# Shaping a minibinder against adenosylcobinamide kinase

The target, adenosylcobinamide kinase from Fictibacillus: MLIFVTGGVRSGKSTFAEQVVSRYVLEDHKAYYVATSAHIDQEMRRRVQKHRDDRERDSLNWTTIEQPRNLHELAGEFQFGDVVLLDCLTNLLNNELFEGWDMNANNWIFRSFRKNIYDNILKGINELMEADVTLVIVSNEVFFDPLPVNEDGTYYYVELLGKLHQAIVEKAEIACLVENGTPIFMKRSITHADRTANR

The starting binder, 75 residues long: MEEVIEYAKETLDLDDEQVEQLRELLEEIEANGGPENERGVRDLHHWLVFNVPFEEYEAKKDYIKEVVRRYRASS

The two are predicted to dock like this:
């Protein structure tokens, strides 16, 4: 099962995604937080711990994985029935597309490199889906944030993110936009093909 | 299986279309090993969570767990 959660900065989308994970994970299975940024990972760890402490007796025990790049390396890390929260797709794409920027590497100027980044991110998502996990993907709506004008890297980033969003929403059973902590469901369906594992 | 469907219908306030979807799901699970099919039991749980309005989940979560428990016990 694939669930896509998007929204602007401080929309409450991460809190909503955590609620979704807690609802879909069975007692015998694990919830995983896959952090694509160390800074966000610290905030997410604190938020998960705070939610555990604030819950009366019904806390969810998260396992945190730090995976800033190469999502496909997580193939085989999860078991059937686990629920995986990817937080977030936007940081993952940023890390992949602009790898080596501090070493003055600008690989994003090459079409073949951009295609490989797109294909590899989707490959990682598809491999997770084949592992019989429930995947919750958090992303940002880029049009809610100001974008630098005349930066070629920014143009390619927005283009690739849009393509990734389209591909993910096409596969998802649930897609929602979170505004002010409130989900707006853009897609909500369970298809017979998904339930029958029609692959 | 009909006892599980009736309990779910009453406690989760399912409509006739949802009841028919639940019956089809349970028939498929029975064809693939019944209550011992862990993938089938997960799919039942996911279907139940999906079909309860997001705002109503906290009030109905114990009923969802009981539906799954009753199905597992029906073997």
């Amino acid at each position: 099962m694939l669930i896509f959660v998007t929204g602007g900065v401080r929309s409450g989308k991460s809190t909503f995604a955590e609620q979704v994970v807690s609802r879909y994970v069975l007692e015998d299975h694990k919830a995983y937080y896959v952090a694509t940024s160390a800074h966000i990972d610290q905030e997410m760890r604190r938020r998960v711990q705070k939610h555990r402490d604030d819950r009366e007796r019904d806390s969810l025990n998260w396992t945190t994985i730090e995976q800033p790049r190469n999502l496909h390396e997580l193939a085989g890390e999860f078991q059937f029935g686990d629920v995986v929260l990817l937080d977030c797709l936007t940081n993952l794409l940023n890390n992949e597309l602009f790898e080596g920027w501090d070493m003055n590497a600008n690989n994003w100027i090459f079409r073949s490199f951009r295609k490989n980044i797109y294909d590899n991110i989707l490959k990682g998502i598809n491999e997770l889906m084949e592992a019989d996990v429930t995947l919750v993907i958090v992303s940002n709506e880029v049009f809610f944030d100001p974008l630098p004008v005349n930066e070629d890297g920014t143009y390619y980033y927005v283009e690739l993110l849009g393509k990734l969003h389209q591909a993910i929403v096409e596969k998802a059973e649930i897609a929602c936009l979170v505004e002010n902590g409130t989900p707006i469901f853009m897609k909500r369906s369970i298809t017979h093909a998904d339930r029958t594992a029609n692959r | 299986m009909e006892e599980v469907i009736e309990y779910a219908k009453e406690t989760l306030d399912l409509d006739d279309e949802q009841v028919e979807q639940l019956r089809e799901l349970l028939e498929e699970i029975e064809a693939n090993g019944g209550p011992e099919n862990e993938r089938g039991v997960r799919d039942l749980h996911h279907w139940l969570v999906f079909n309860v309005p997001f705002e109503e989940y906290e009030a109905k979560k114990d009923y969802i767990k009981e539906v799954v428990r009753r199905y597992r016990a029906s073997s």

The binder meets the target with its third and fourth helices. The site includes target Phe80 and Asp132 in loops, Phe16, Arg23 and Tyr24 on a helix, and a patch around Ile174, Arg188 and Ile190. Every structure and outcome here is computed, not measured. Each mutant is made from the incumbent, the best design so far, and compared with it.

## 1. E38S+F50A

What does E38S+F50A do to affinity? It raises predicted affinity, and this mutant becomes the incumbent.

Both substitutions sit in the third helix. Ser38 touches target Phe80, as Glu38 did. Ala50 gives up the phenylalanine's contacts with target Ile174 and Ser189 but keeps Ile190 and a backbone hydrogen bond to Arg188. Binder Trp47 now reaches Ile190 too. A smaller residue may let the helix settle, though neither substitution can be credited alone.

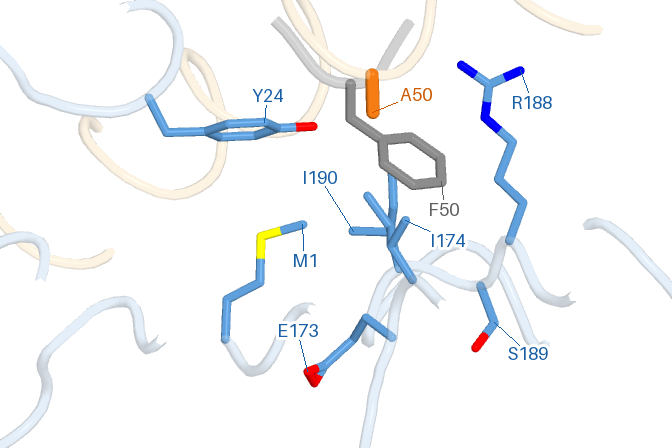
F50A near target Ile174, Arg188 and Ile190, with the old side chain gray, the new one orange and target residues blue. Here and below, any dashes link polar atoms that lie close in one sampled model; the discussion ignores those that don't recur across predictions.

## 2. R42Q

What verdict would you give R42Q? Unfavourable: predicted binding goes down.

In the third helix, Arg42 forms a salt bridge with target Asp132 and hydrogen-bonds to its backbone. Neutral glutamine loses both, keeping only target Phe80. New contacts elsewhere apparently cannot replace the charge pair.

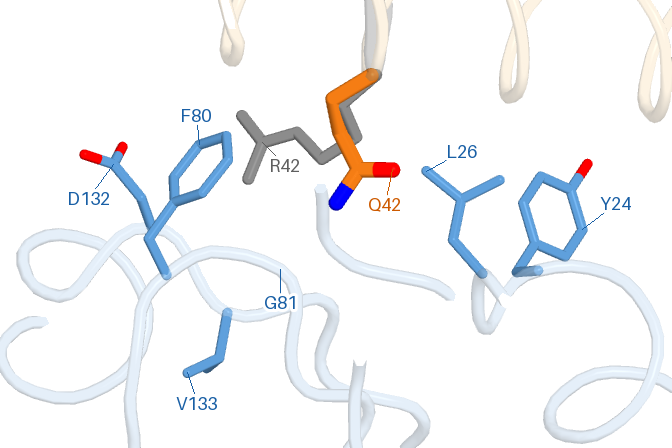
R42Q beside target Phe80 and Asp132.

## 3. E24F

Would E24F tighten or loosen the grip? Neither, according to the prediction.

Binder Glu24, in the second helix, only grazes target Thr196 and Arg199. Phenylalanine finds no lasting partner, so little seems to be lost or gained.

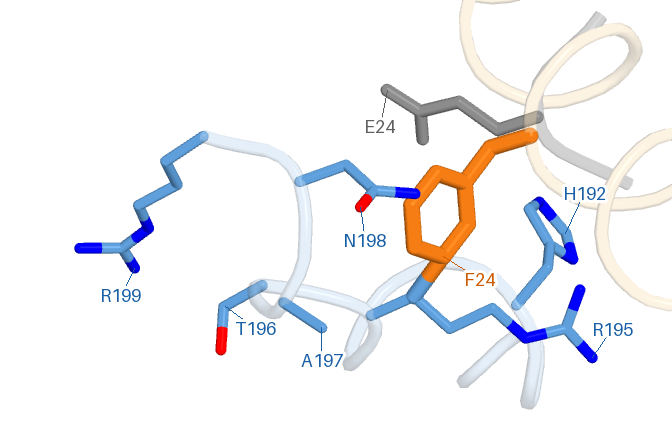
E24F near target Thr196 and Arg199.

## 4. F54I

True or false: F54I strengthens binding. False; modelled binding gets weaker.

Phe54, in the fourth helix, nestles among target Phe16, Arg23, Pro183 and Phe185. Isoleucine loses Pro183 and the backbone hydrogen bond to Arg23, while binder Ala50 leaves target Ile190. A smaller, branched side chain probably fills this hollow less well than a flat ring.

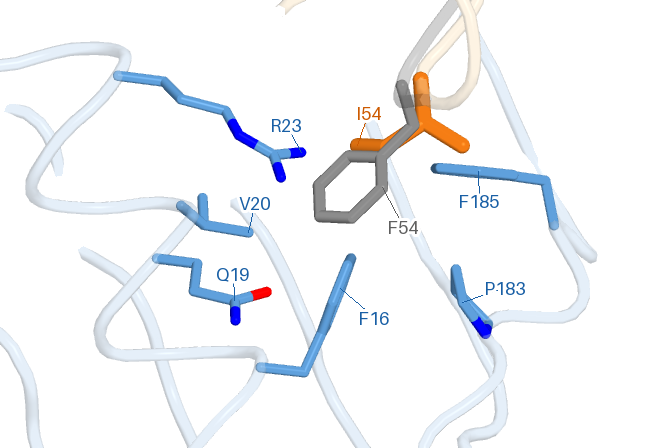
F54I among target Phe16, Arg23, Pro183 and Phe185.

## 5. E28Q

Does E28Q bind more tightly or more loosely than the incumbent? Neither; it is predicted to bind about as well.

In the second helix, Glu28 hydrogen-bonds to target His192, whereas glutamine merely brushes Arg195. That bond appears dispensable.

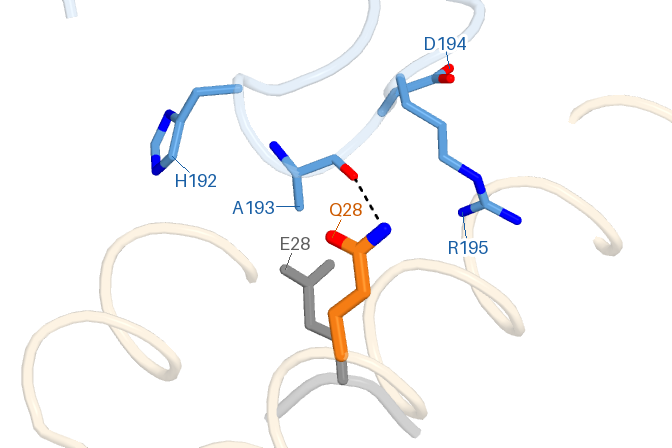
E28Q near target His192 and Arg195.

## 6. R42E

Does R42E make the binder stick better? No, it makes predicted binding worse.

Glutamate touches target Leu26 and Phe80 and hydrogen-bonds to His29, but the arginine's bonds to Asp132 are gone. Placing a negative charge near that aspartate may add repulsion to the loss.

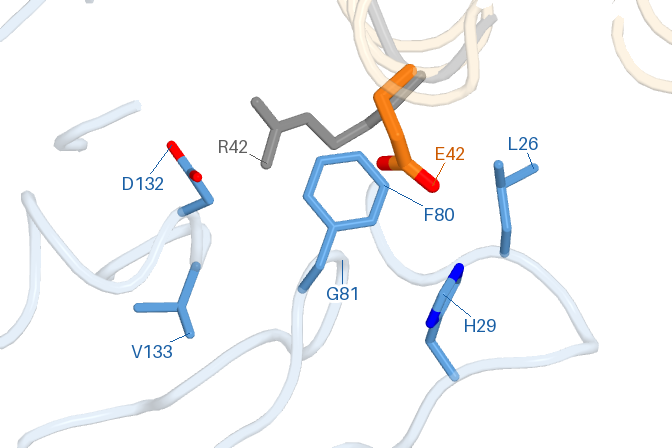
R42E with target Leu26, His29, Phe80 and Asp132.

## 7. E24A

What does E24A do to affinity? It leaves computed affinity about where it was.

Alanine drops the faint contacts with target Thr196 and Arg199, and the binder shifts its pose. Again, the glutamate seems to contribute little.

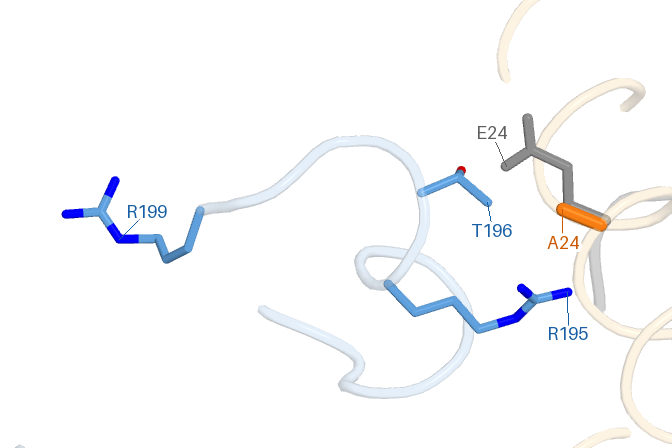
E24A near target Thr196 and Arg199.

## 8. R42M+F54L

How would you judge R42M+F54L? Unfavourably, as predicted binding falls.

Met42 keeps target Phe80 but cannot pair with Asp132. Leu54 keeps target Phe16, Arg23 and Pro183, yet loses Phe185 and the backbone hydrogen bond. The pose also moves. Either substitution could be responsible, since both positions have proved sensitive alone.

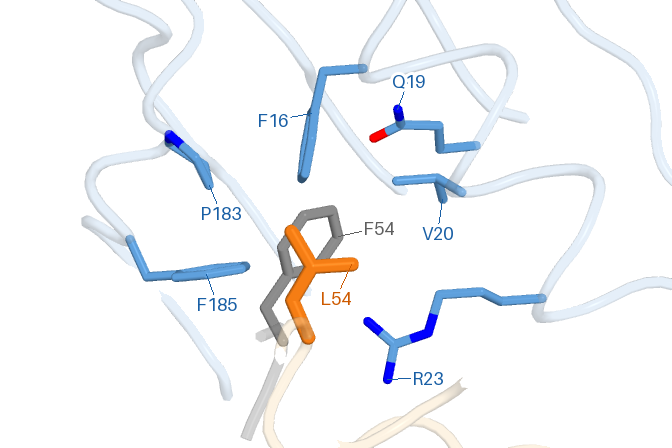
F54L among target Phe16, Arg23, Pro183 and Phe185.

## 9. E20K+Q21S

Would E20K+Q21S tighten or loosen the grip? Likely neither, judging by the models.

Neither original residue in the second helix holds the target steadily. Lys20 stays free and Ser21 just skims target Ala193, so even a charge reversal has little to act on.

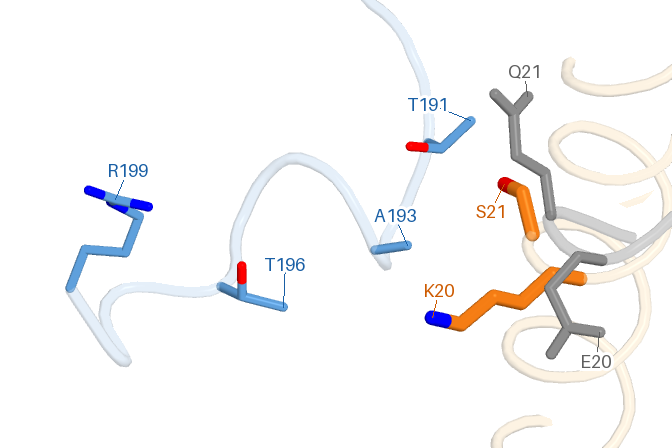
E20K+Q21S near target Ala193, Thr196 and Arg199.

## 10. Y57F+K61Y

True or false: Y57F+K61Y strengthens binding. False; the predicted hold weakens.

In the fourth helix, binder Phe57 rests against target Arg23, as the tyrosine did. Lys61 has no stable partner in the incumbent, while Tyr61 reaches target Arg57 and Asp58. Other contacts appear, but binder Trp47 loses target Ile190. These mixed changes do not clearly explain the decline.

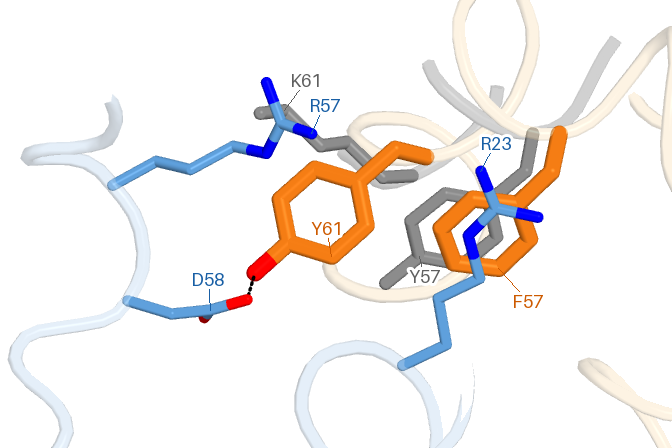
Y57F+K61Y with target Arg23, Arg57 and Asp58.

## 11. A50L

Is A50L a tighter or a looser binder than the incumbent? Looser, by prediction.

Leucine reaches target Ile174 and touches Arg188, but forfeits Ile190 and the backbone hydrogen bond to Arg188. Its branched bulk may keep the helix from sitting as it does with alanine.

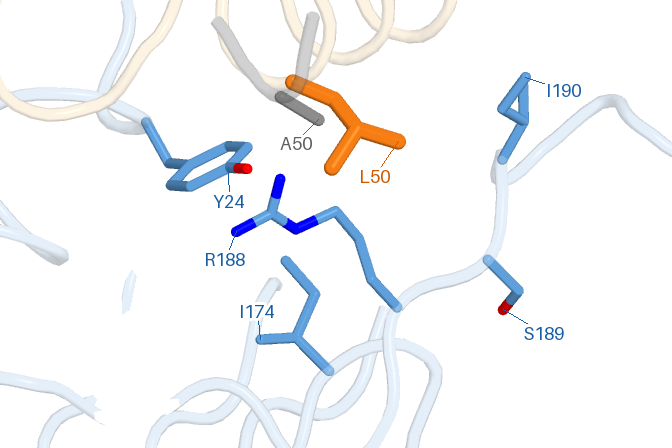
A50L beside target Ile174, Arg188 and Ile190.

## 12. E24Q

Does E24Q help the binder stick? No, expected binding stays roughly where it was.

Glutamine removes the charge and the fleeting contacts with target Thr196 and Arg199. Aromatic, small and polar replacements have now behaved alike at this peripheral position.

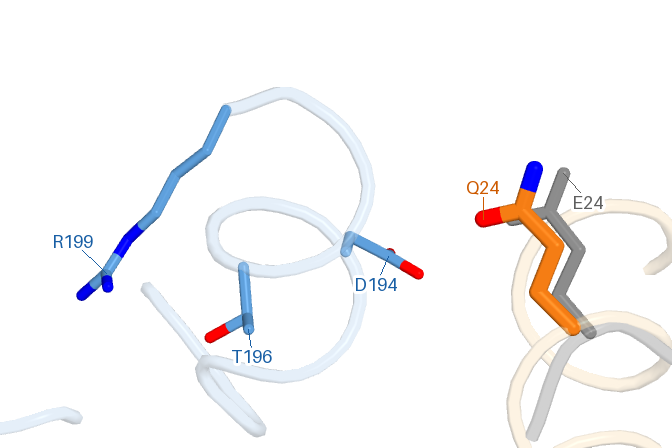
E24Q near target Thr196 and Arg199.

## 13. L25Y

What does L25Y do to affinity? It leaves predicted affinity essentially alone.

Leu25, in the second helix, leans on target His192, and tyrosine does the same. The ring finds no further partner, which may be why it brings no benefit.

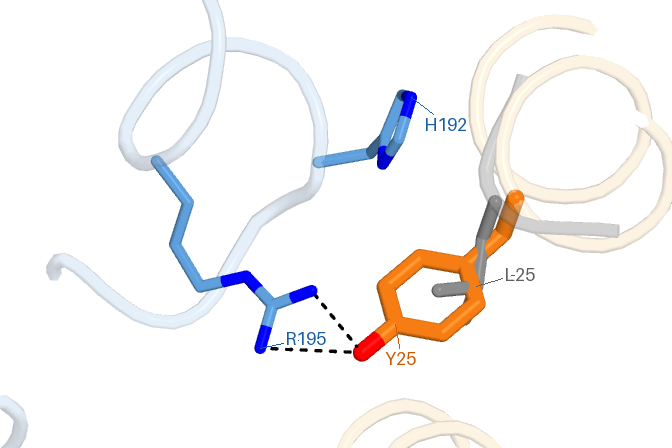
L25Y beside target His192 and Arg195.

## 14. R39N

What verdict does R39N deserve? Strongly unfavourable: predicted binding drops sharply.

Arg39, about a helical turn from Arg42, also forms a salt bridge with target Asp132. Short, neutral asparagine keeps Phe80 but loses that bridge, and binder Trp47 comes away from target Ile190. The aspartate seems to need both arginines.

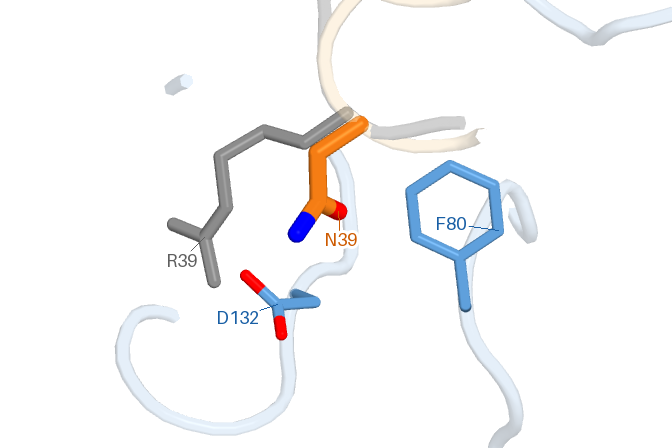
R39N beside target Phe80 and Asp132.

## 15. E24D+A50L

Would E24D+A50L tighten or loosen the grip? Loosen it, in the models.

Binder Asp24 makes no persistent contact. Leu50 touches only target Ile174, losing Ile190 and the bond to Arg188, and binder Trp47 also loses Ile190. Leucine is the likely cause, since it lowers predicted binding by itself.

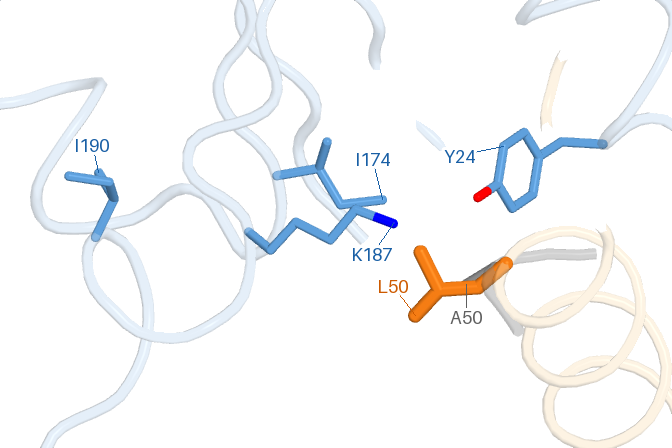
A50L near target Ile174, Lys187 and Ile190.

## 16. R42D+Y57D

True or false: R42D+Y57D strengthens binding. False; computed binding is far weaker.

Binder Asp42 keeps target Phe80 but loses Asp132, whose charge it now shares. Binder Asp57 loses the tyrosine's contact with target Arg23. The pose shifts, and new hydrogen bonds to the target's backbone evidently fail to compensate. How much each substitution costs is unresolved.

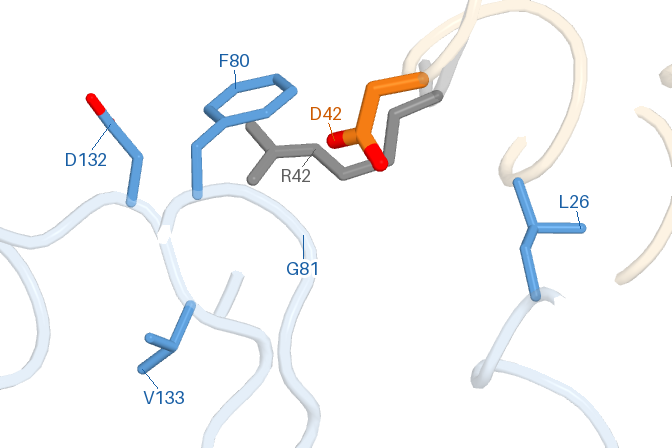
R42D beside target Phe80 and Asp132.

## 17. R39H+K61I

Does R39H+K61I bind more tightly or more loosely? More loosely than the incumbent, the prediction says.

His39 keeps target Phe80 but trades the salt bridge with Asp132 for a hydrogen bond. Ile61, like the lysine, has no steady partner. Despite gains elsewhere, binder His46 loses its bond to target Thr134, and binder Trp47 and Ala50 leave Ile190. The missing charge is a plausible cause, though it is not isolated here.

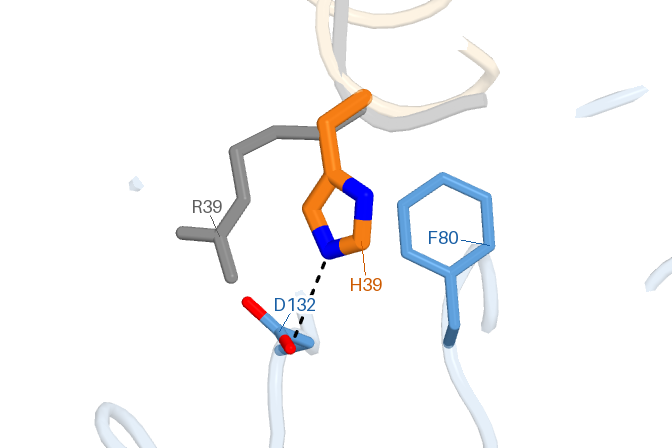
R39H beside target Phe80 and Asp132.

## 18. F54W

Does F54W make the binder stick better? Yes, it improves predicted binding, and this mutant becomes the incumbent.

Tryptophan keeps the phenylalanine's contacts with target Phe16, Arg23, Pro183 and Phe185, including the backbone hydrogen bond, and adds Gln19 and Val20. Its broader ring probably fills the hollow more completely, consistent with the poorer showing of isoleucine and leucine.

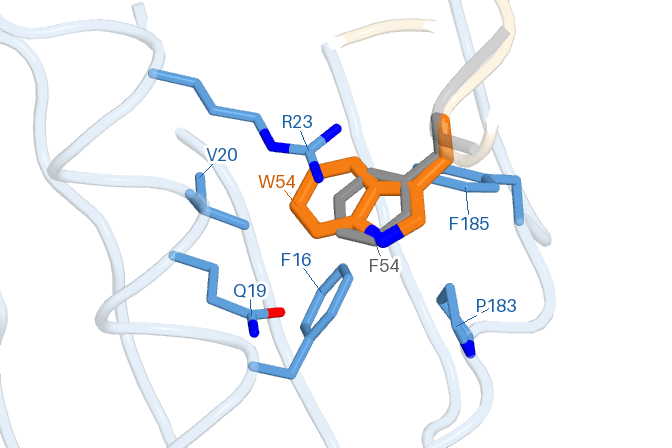
F54W among target Phe16, Gln19, Val20, Arg23, Pro183 and Phe185.

## What this target wants

The best design overall carries E38S+F50A+F54W: MEEVIEYAKETLDLDDEQVEQLRELLEEIEANGGPENSRGVRDLHHWLVANVPWEEYEAKKDYIKEVVRRYRASS

Its modelled interface is confident, and its predicted binding is far better than that of the starting binder.

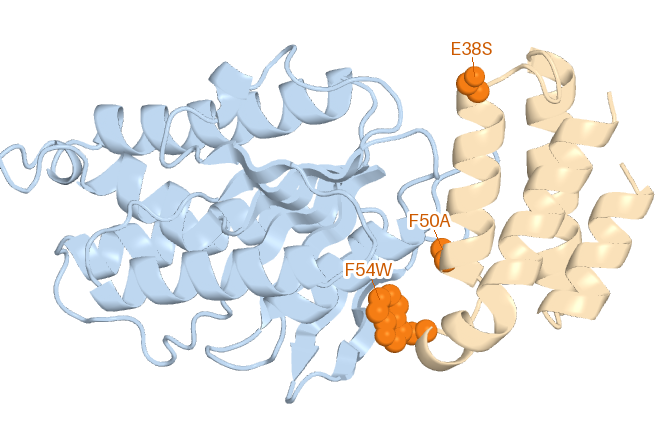
The final complex, with the target pale blue, the binder pale orange and side chains that differ from the start as orange spheres.

The predictions favor arginine at binder positions 39 and 42, where a long, positive side chain can lie against target Phe80 and pair with Asp132. At position 54 they favor a large aromatic residue, with tryptophan the best tried. At position 50 they prefer small alanine to leucine, preserving the backbone bond to target Arg188 and the contacts that Ala50 and Trp47 make with Ile190.

Binder Ser38, His45, His46, Val49 and Tyr57 support this core, the last four along the target's Arg23 and Tyr24, but none is varied alone, so their needs are less certain. Positions 20, 21, 24, 25 and 28 in the second helix tolerate the substitutions tried and offer no predicted gain.

The changes to avoid, on these predictions, are neutral or acidic replacements for either arginine, smaller aliphatic residues at position 54, and leucine at position 50. Extra contacts elsewhere do not make up for those losses in any mutant tried.